Interviewer: The surface this nanobody covers is a mostly helical patch of an acyl carrier protein from Flavobacteriales, where exposed hydrophobic side chains lie beside acidic ones.

The target sequence is: MKEKIIQIMAEVFEMPINDFPVEISQDSIENWDSLRHLNLIVELEETFNKSFNPEDIAEMTSLEKIMDFLSN

The starting nanobody is: QVQLVESGGGLVQAGDSLRLSCAASGLTGDIRVMGWFRQAPGREREFVASISSSGTPIYGTDSVKGRFAISRDNAKNTMYLQMNSLKPEDTAVYYCAAIIRTLSGPLREYWGQGTQVTVSS

Predicted complex (target, then binder):
């Protein structure tokens, strides 16, 4: 799960996986803007066969939080 | 070639309403999300609202929520932003954006050229 999420993030943010910081969040990824966030959410929904509500989407701003929402 | 064309901007007074449209053409795949962003002079572009293919809206701030309503006509590949109770603070260039799944599989991000909305007091 974690590796697949990071692979999706690398594609969406147009970054090599080796460039990710130890803590992956909206604060640590400079080009994690609102449009790329929506793109990320769509890719996660399709990859994991999930549907997120708007309140959850707004909170899915780090790898840790994304993993928490996908685990439930 | 995918093109997004905004329309409906203009000069209005505080308290007025406007309806923006964004028409998409040249599609090679499904439009997954459409959205509106705005940029006032000297400020960073900010998210206003988006709508998924199923019609689920997301609004950027509480001041937009309740005054603005986003909608989508999938048959026409057109998104609308109804802006009510406009304030001078809403003055900006409004940009349409779309996330579209290509036939080859990747999602791609497209932007319109923008439409000016000016709200005078």
């Amino acid at each position: 799960m974690k590796e697949k999420i990071i692979q999706i993030m690398a594609e969406v943010f147009e970054m090599p996986i080796n460039d990710f910081p130890v803590e992956i969040s909206q604060d640590s990824i400079e080009n994690w803007d609102s449009l790329r966030h929506l793109n990320l959410i769509v890719e996660l929904e399709e990859t994991f066969n999930k549907s997120f509500n708007p309140e959850d989407i707004a909170e899915m701003t780090s790898l840790e939080k994304i993993m928490d929402f996908l685990s439930n | 070639q995918v093109q997004l064309v905004e329309s409906g901007g203009g000069l209005v007074q505080a308290g007025d309403s406007l309806r923006l449209s964004c028409a998409a053409s040249g599609l090679t795949g499904d439009i997954r999300v459409m959205g509106w962003f705005r940029q006032a002079p000297g400020r960073e572009r900010e998210f206003v609202a988006s709508i998924s293919s199923s019609g689920t809206p997301i609004y950027g701030t509480d001041s937009v929520k309740g005054r603005f309503a986003i909608s989508r006509d999938n048959a026409k590949n057109t998104m609308y932003l109804q802006m009510n109770s406009l304030k001078p603070e809403d003055t900006a260039v409004y940009y349409c954006a779309a996330i579209i799944r290509t036939l080859s599989g990747p999602l791609r991000e497209y932007w319109g050229q923008g439409t000016q909305v000016t709200v005078s007091s």

How do they meet?

Designer: The structures are predicted, and every verdict on binding comes from scoring their interfaces, with nothing measured. Numbering runs sequentially along each chain, without an antibody scheme. The target's Leu35 is surrounded by the binder's Phe37, Ala97, Ile99, Glu109 and Trp111. The binder's Arg32 and Arg101 reach the target's glutamates, and its Ile58 lies against the target's Pro54 and Ile57.

Interviewer: What comes of the first step, Glu109Met in the binder's CDR3 loop?

Designer: Computed binding goes up sharply, making this the working design. Glutamate lay against the target's Leu35 and Arg36 and hydrogen-bonded to Asn39. Methionine keeps only Arg36, but the binder's Val33 gains the target's Leu35, Leu38 and Asn39, while its Phe37, Ala97 and Trp111 lose contacts. Removing a charge beside Leu35 may let the binder settle differently.

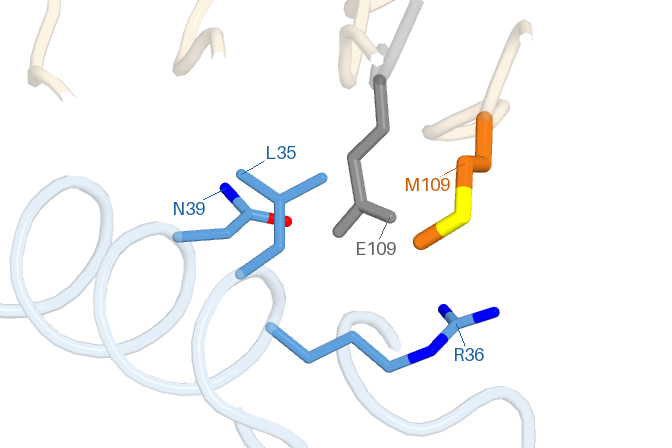
Glu109Met near the target's Leu35, Arg36 and Asn39, with the old side chain gray, the new one orange and target residues blue. Throughout, dashed lines are the polar contacts of just the one model drawn; the text counts only contacts that most of the models share.

Interviewer: And Arg32Ser and Val33Ile in CDR1, with Ser53Gln in CDR2?

Designer: That is a far poorer predicted binder, with no reliable placement on the target. Arg32 formed salt bridges with the target's Glu43 and Glu46, Val33 nestled against Leu35, Leu38 and Asn39, and Ser53 grazed Val42. Losing the positive charge is a plausible cause, though the three swaps cannot be separated.

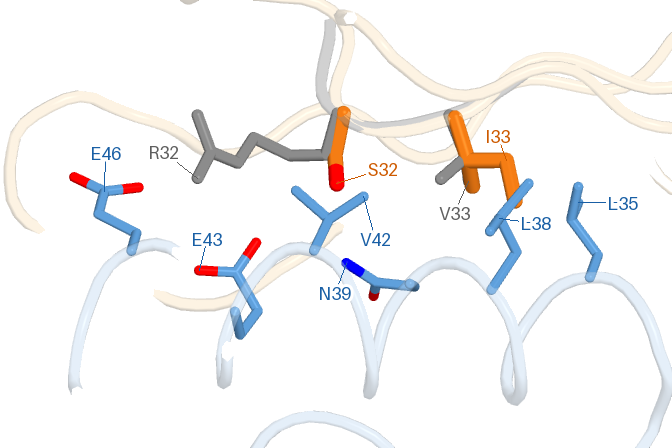
Val33Ile and Arg32Ser, laid onto the earlier pose, with the target's Leu35, Leu38, Asn39, Val42, Glu43 and Glu46.

Interviewer: What about Val33Leu, Ser52Pro and Leu107Ile, one in each CDR?

Designer: Together they are predicted to impair binding severely, leaving the pose uncertain. Besides Val33's contacts, Ser52 met the target's Leu38, and Leu107 was by now resting on its Glu11 and Val12. Leucine might crowd position 33, or proline might distort CDR2, but neither is tested alone.

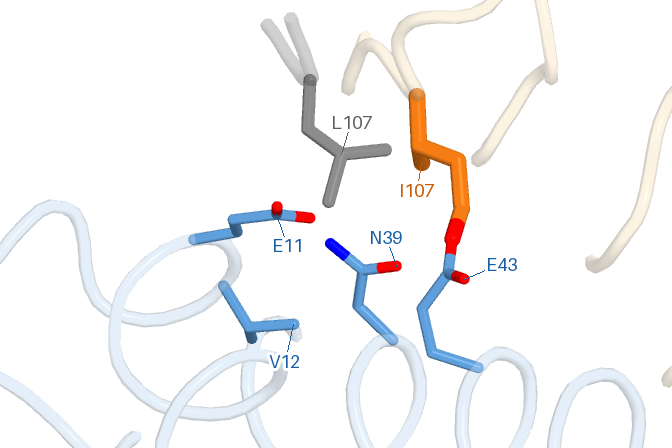
Leu107Ile beside the target's Glu11, Val12, Asn39 and Glu43.

Interviewer: How does Gly35Asp, at the end of CDR1, fare?

Designer: It is far inferior by the score, and no convincing complex emerges. The binder's glycine only brushed the target's Leu35. Aspartate probably pushes both bulk and charge into a tight, hydrophobic space.

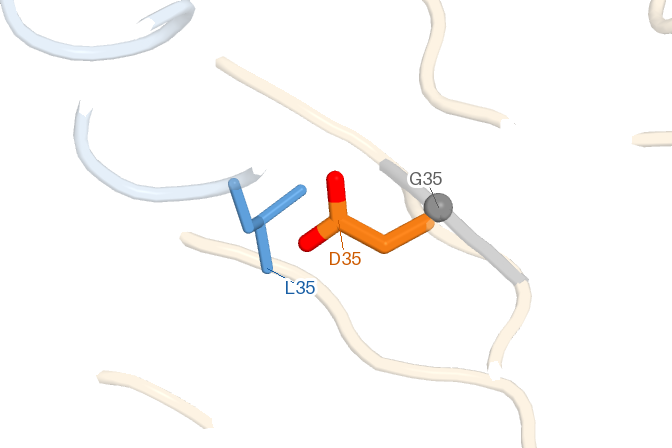
Gly35Asp, laid onto the earlier pose, with the target's Leu35.

Interviewer: Suppose Ser53Asp and Ile58Val in CDR2 come with Leu107Phe in CDR3.

Designer: Computed binding goes down steeply, with no dependable pose. Ser53 had been just touching the target's Val42, Ile58 spanned Leu38, Pro54 and Ile57, and Leu107 lay on Glu11 and Val12. Added negative charge near an acidic surface could hurt, as could a shorter side chain at 58, but this step cannot apportion blame.

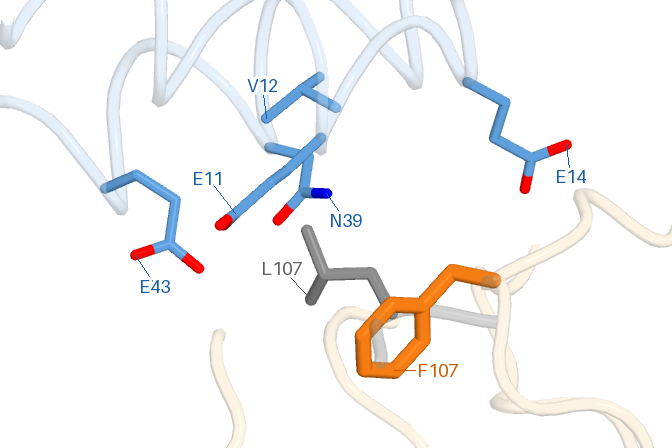
Leu107Phe among the target's Glu11, Val12, Glu14, Asn39 and Glu43.

Interviewer: And Leu107Phe by itself?

Designer: It is predicted to improve binding and joins the working design. The ring keeps the target's Glu11 and Val12 and adds Asn39 and Glu43, apparently covering a span that leucine could not. The binder's Met109 also gains the target's Leu35. So the previous loss seems to stem from one or both CDR2 swaps, at least in that combination.

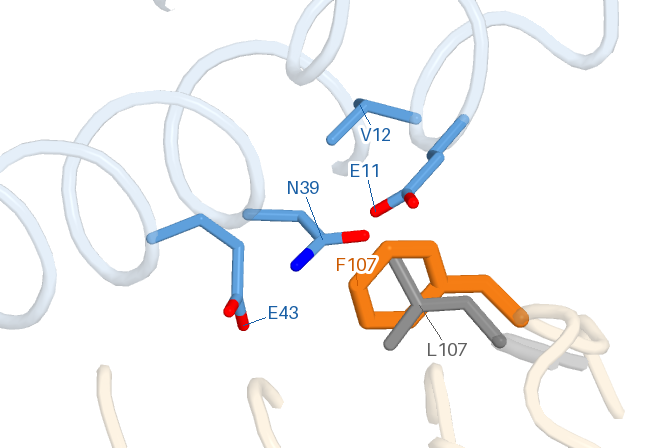
Leu107Phe with the target's Glu11, Val12, Asn39 and Glu43.

Interviewer: What does Met109Asp do in the same loop?

Designer: It makes a poorer predicted binder. Aspartate forms a salt bridge with the target's Arg36, but gives up methionine's packing against that residue and Leu35. The binder's Ser52 also loses the target's Leu38, and its Ile58 loses Pro54. An exposed ion pair, competing with water, may not repay that lost packing.

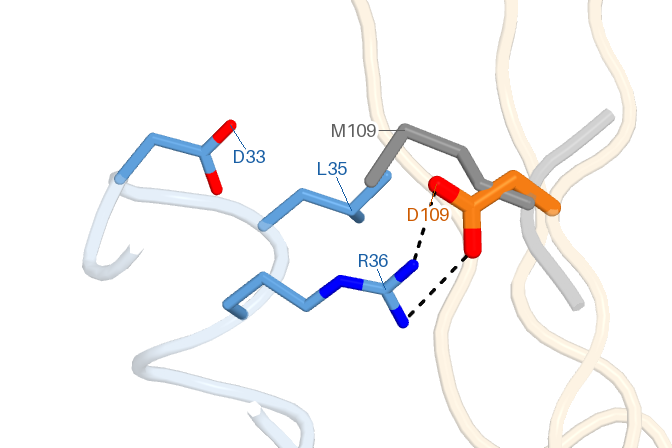
Met109Asp near the target's Asp33, Leu35 and Arg36.

Interviewer: Back in CDR1, what about Arg32Leu?

Designer: By the score it is much inferior, and the binder cannot be placed with confidence. Leucine has no way to replace arginine's salt bridges to the target's Glu43 and Glu46, which suggests that this acidic edge needs a positive partner.

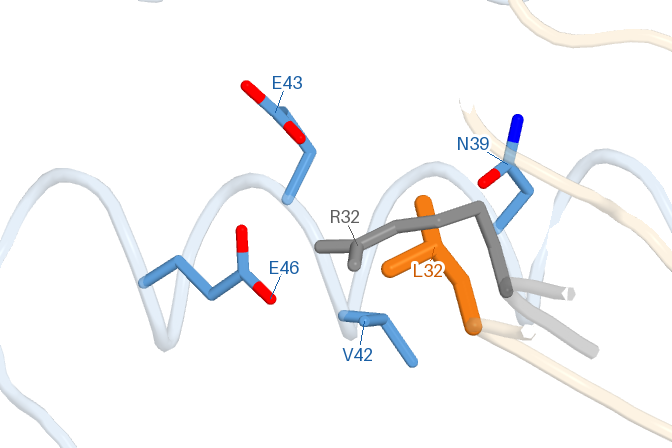
Arg32Leu with the target's Asn39, Val42, Glu43 and Glu46.

Interviewer: Take Ser53Trp, Pro57Ala and Ile58Leu, all in CDR2.

Designer: The combination is superior by the score, and all three swaps enter the working design. The contacts don't explain why. Trp53 has no consistent partner where serine grazed the target's Val42, Ala57 skims Pro54 as proline did, and Leu58 keeps Leu38, Pro54 and Ile57. The binder's Thr56 even loses the target's Pro54. No single swap can take the credit.

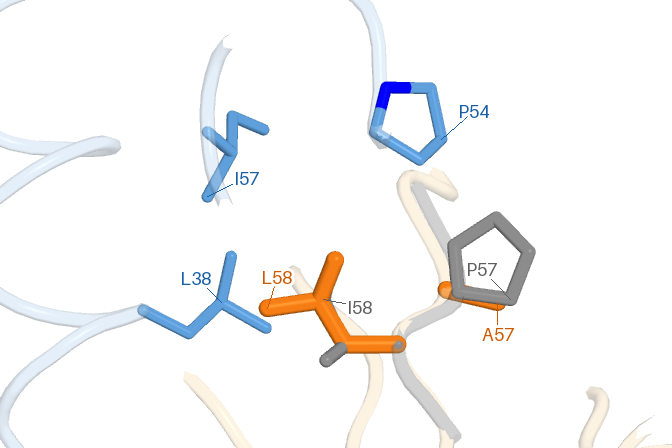
Ile58Leu and Pro57Ala beside the target's Leu38, Pro54 and Ile57.

Interviewer: How about a polar swap in CDR1, Arg32Asn?

Designer: Computed binding falls a long way, and the pose becomes unreliable. Asparagine can hydrogen-bond, but it is short and neutral, and the salt bridges to the target's Glu43 and Glu46 are lost. Taken with leucine, this points to arginine's charge and reach.

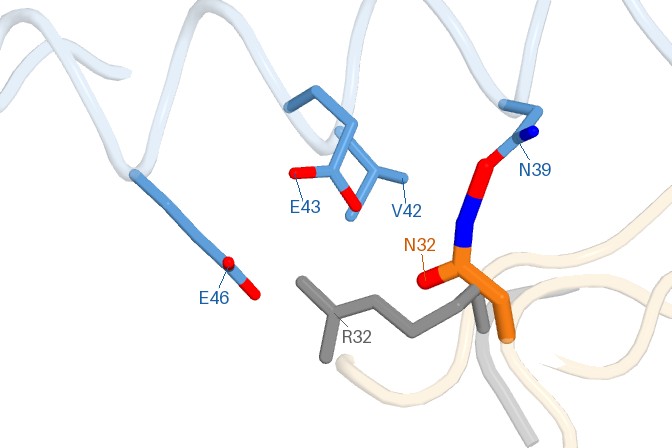
Arg32Asn with the target's Asn39, Val42, Glu43 and Glu46.

Interviewer: What happens with Ser52Asn and Leu58Val in CDR2, plus Met109Glu in CDR3?

Designer: They are predicted to impair binding greatly. Asn52 trades the target's Leu38 for Val42 and a hydrogen bond to Glu45. Val58 keeps Leu38 and Ile57 but misses Pro54, and Glu109 retains Leu35 while forming a salt bridge with Arg36. Elsewhere the binder's Phe47 gains the target's Leu38, but Val33 loses Leu35 and Ile99 loses Arg36. The new polar links apparently fail to offset the disturbed packing.

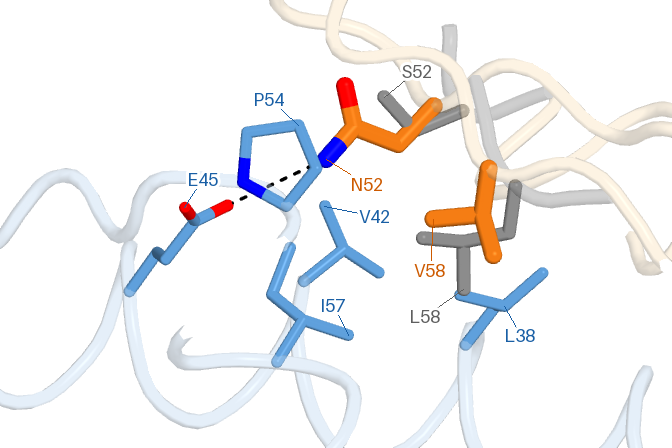
Leu58Val and Ser52Asn with the target's Leu38, Val42, Glu45, Pro54 and Ile57.

Interviewer: Leu58Ile, Phe107Leu and Met109Glu restore three starting residues. What is the result?

Designer: A much poorer predicted binder, in a shifted pose. Ile58 holds only the target's Ile57, Leu107 sits on Val42 and Glu43, away from Glu11 and Val12, and Glu109 keeps just Leu35. Some starting contacts return, including the binder's Ala97 with the target's Leu35, while Val33 loses Leu35 and Asn39 and Arg32 loses Glu43. Trp53 and Ala57 evidently cannot sustain the gains by themselves.

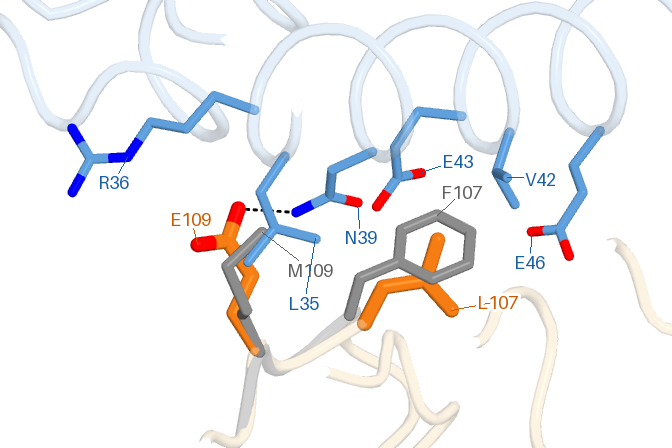
Phe107Leu and Met109Glu, with the old binder laid onto the new pose, near the target's Leu35, Arg36, Asn39, Val42, Glu43 and Glu46.

Interviewer: And an aromatic ring in CDR2, Leu58Phe?

Designer: Computed binding drops heavily. Leucine fitted against the target's Leu38, Pro54 and Ile57, whereas phenylalanine touches only the target's Ala58. The ring is probably too large or the wrong shape for that niche.

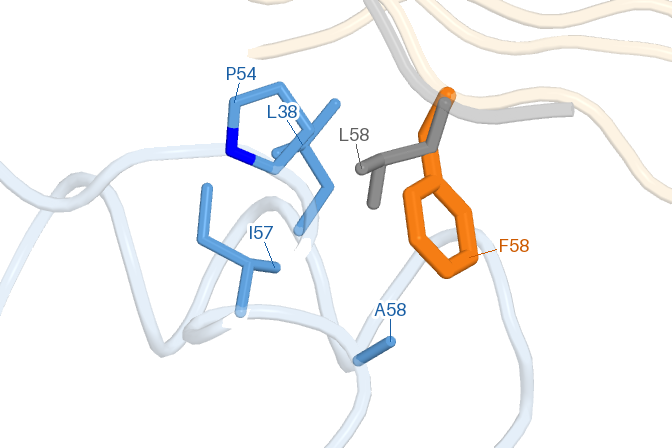
Leu58Phe with the target's Leu38, Pro54, Ile57 and Ala58.

Interviewer: What of Ala97Ile, at the base of CDR3?

Designer: That swap is predicted to impair binding badly, and no trustworthy pose remains. Alanine was only lightly touching the target's Leu35. A branched side chain may take up room that this leucine needs.

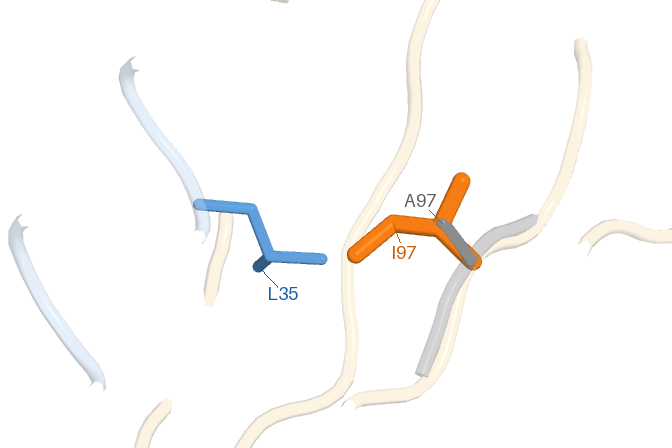
Ala97Ile, laid onto the earlier pose, with the target's Leu35.

Interviewer: Further along CDR3, how does Arg101His compare?

Designer: It is inferior by the score, though less drastically than the single swaps at Arg32. Arginine bridged the target's Glu11 and Glu43. Histidine, shorter and mostly uncharged at neutral pH, makes no lasting contact.

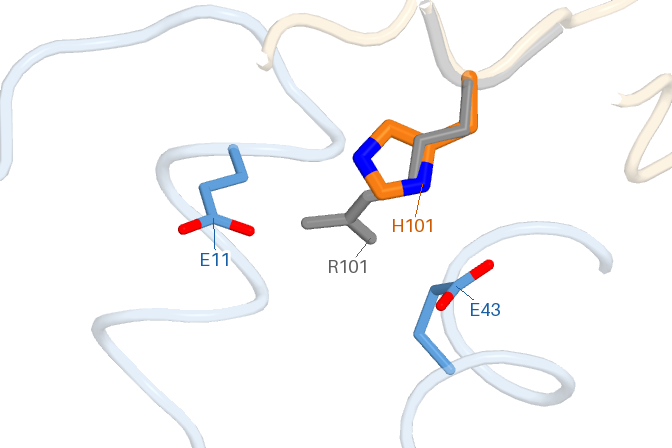
Arg101His with the target's Glu11 and Glu43.

Interviewer: And Gly35Val in CDR1?

Designer: Computed binding goes far down, without a credible pose. Valine is hydrophobic, yet it fails as aspartate did where glycine skimmed the target's Leu35. Lack of space, or a backbone that needs glycine, would explain both better than charge alone.

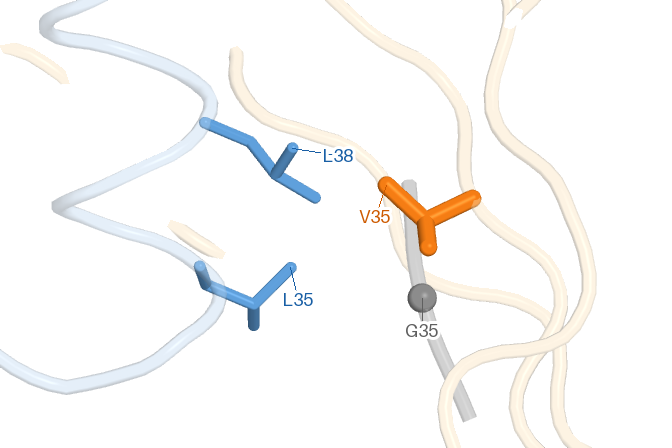
Gly35Val beside the target's Leu35 and Leu38.

Interviewer: Which design comes out best overall?

Designer: The one carrying Ser53Trp, Pro57Ala, Ile58Leu, Leu107Phe and Glu109Met. It is a far better predicted binder than the start, with a confidently modelled interface.

Its sequence is: QVQLVESGGGLVQAGDSLRLSCAASGLTGDIRVMGWFRQAPGREREFVASISWSGTALYGTDSVKGRFAISRDNAKNTMYLQMNSLKPEDTAVYYCAAIIRTLSGPFRMYWGQGTQVTVSS

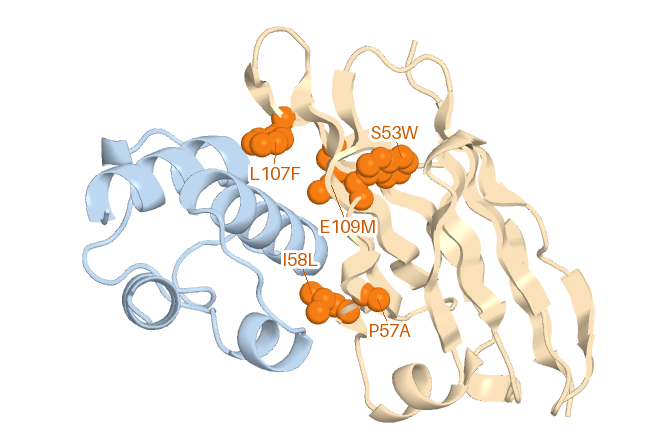
The whole final complex, with the target pale blue, the binder pale orange and side chains that differ from the start as orange spheres.

Interviewer: What does this target want from a binder?

Designer: The predictions favor close hydrophobic packing around the target's Leu35 and Leu38, supplied by the binder's Val33, Phe37, Ile99 and Met109, with Ser52 alongside. They favor leucine at binder position 58 for the target's Leu38, Pro54 and Ile57, and an aromatic ring at 107 reaching from Val12 to Asn39. The target's Glu11, Glu43 and Glu46 call for long, positive side chains, here Arg32 and Arg101.

The predictions argue against removing either arginine, enlarging the binder's Gly35 or Ala97, placing phenylalanine at 58, or putting an acid at 109, even when it pairs with the target's Arg36.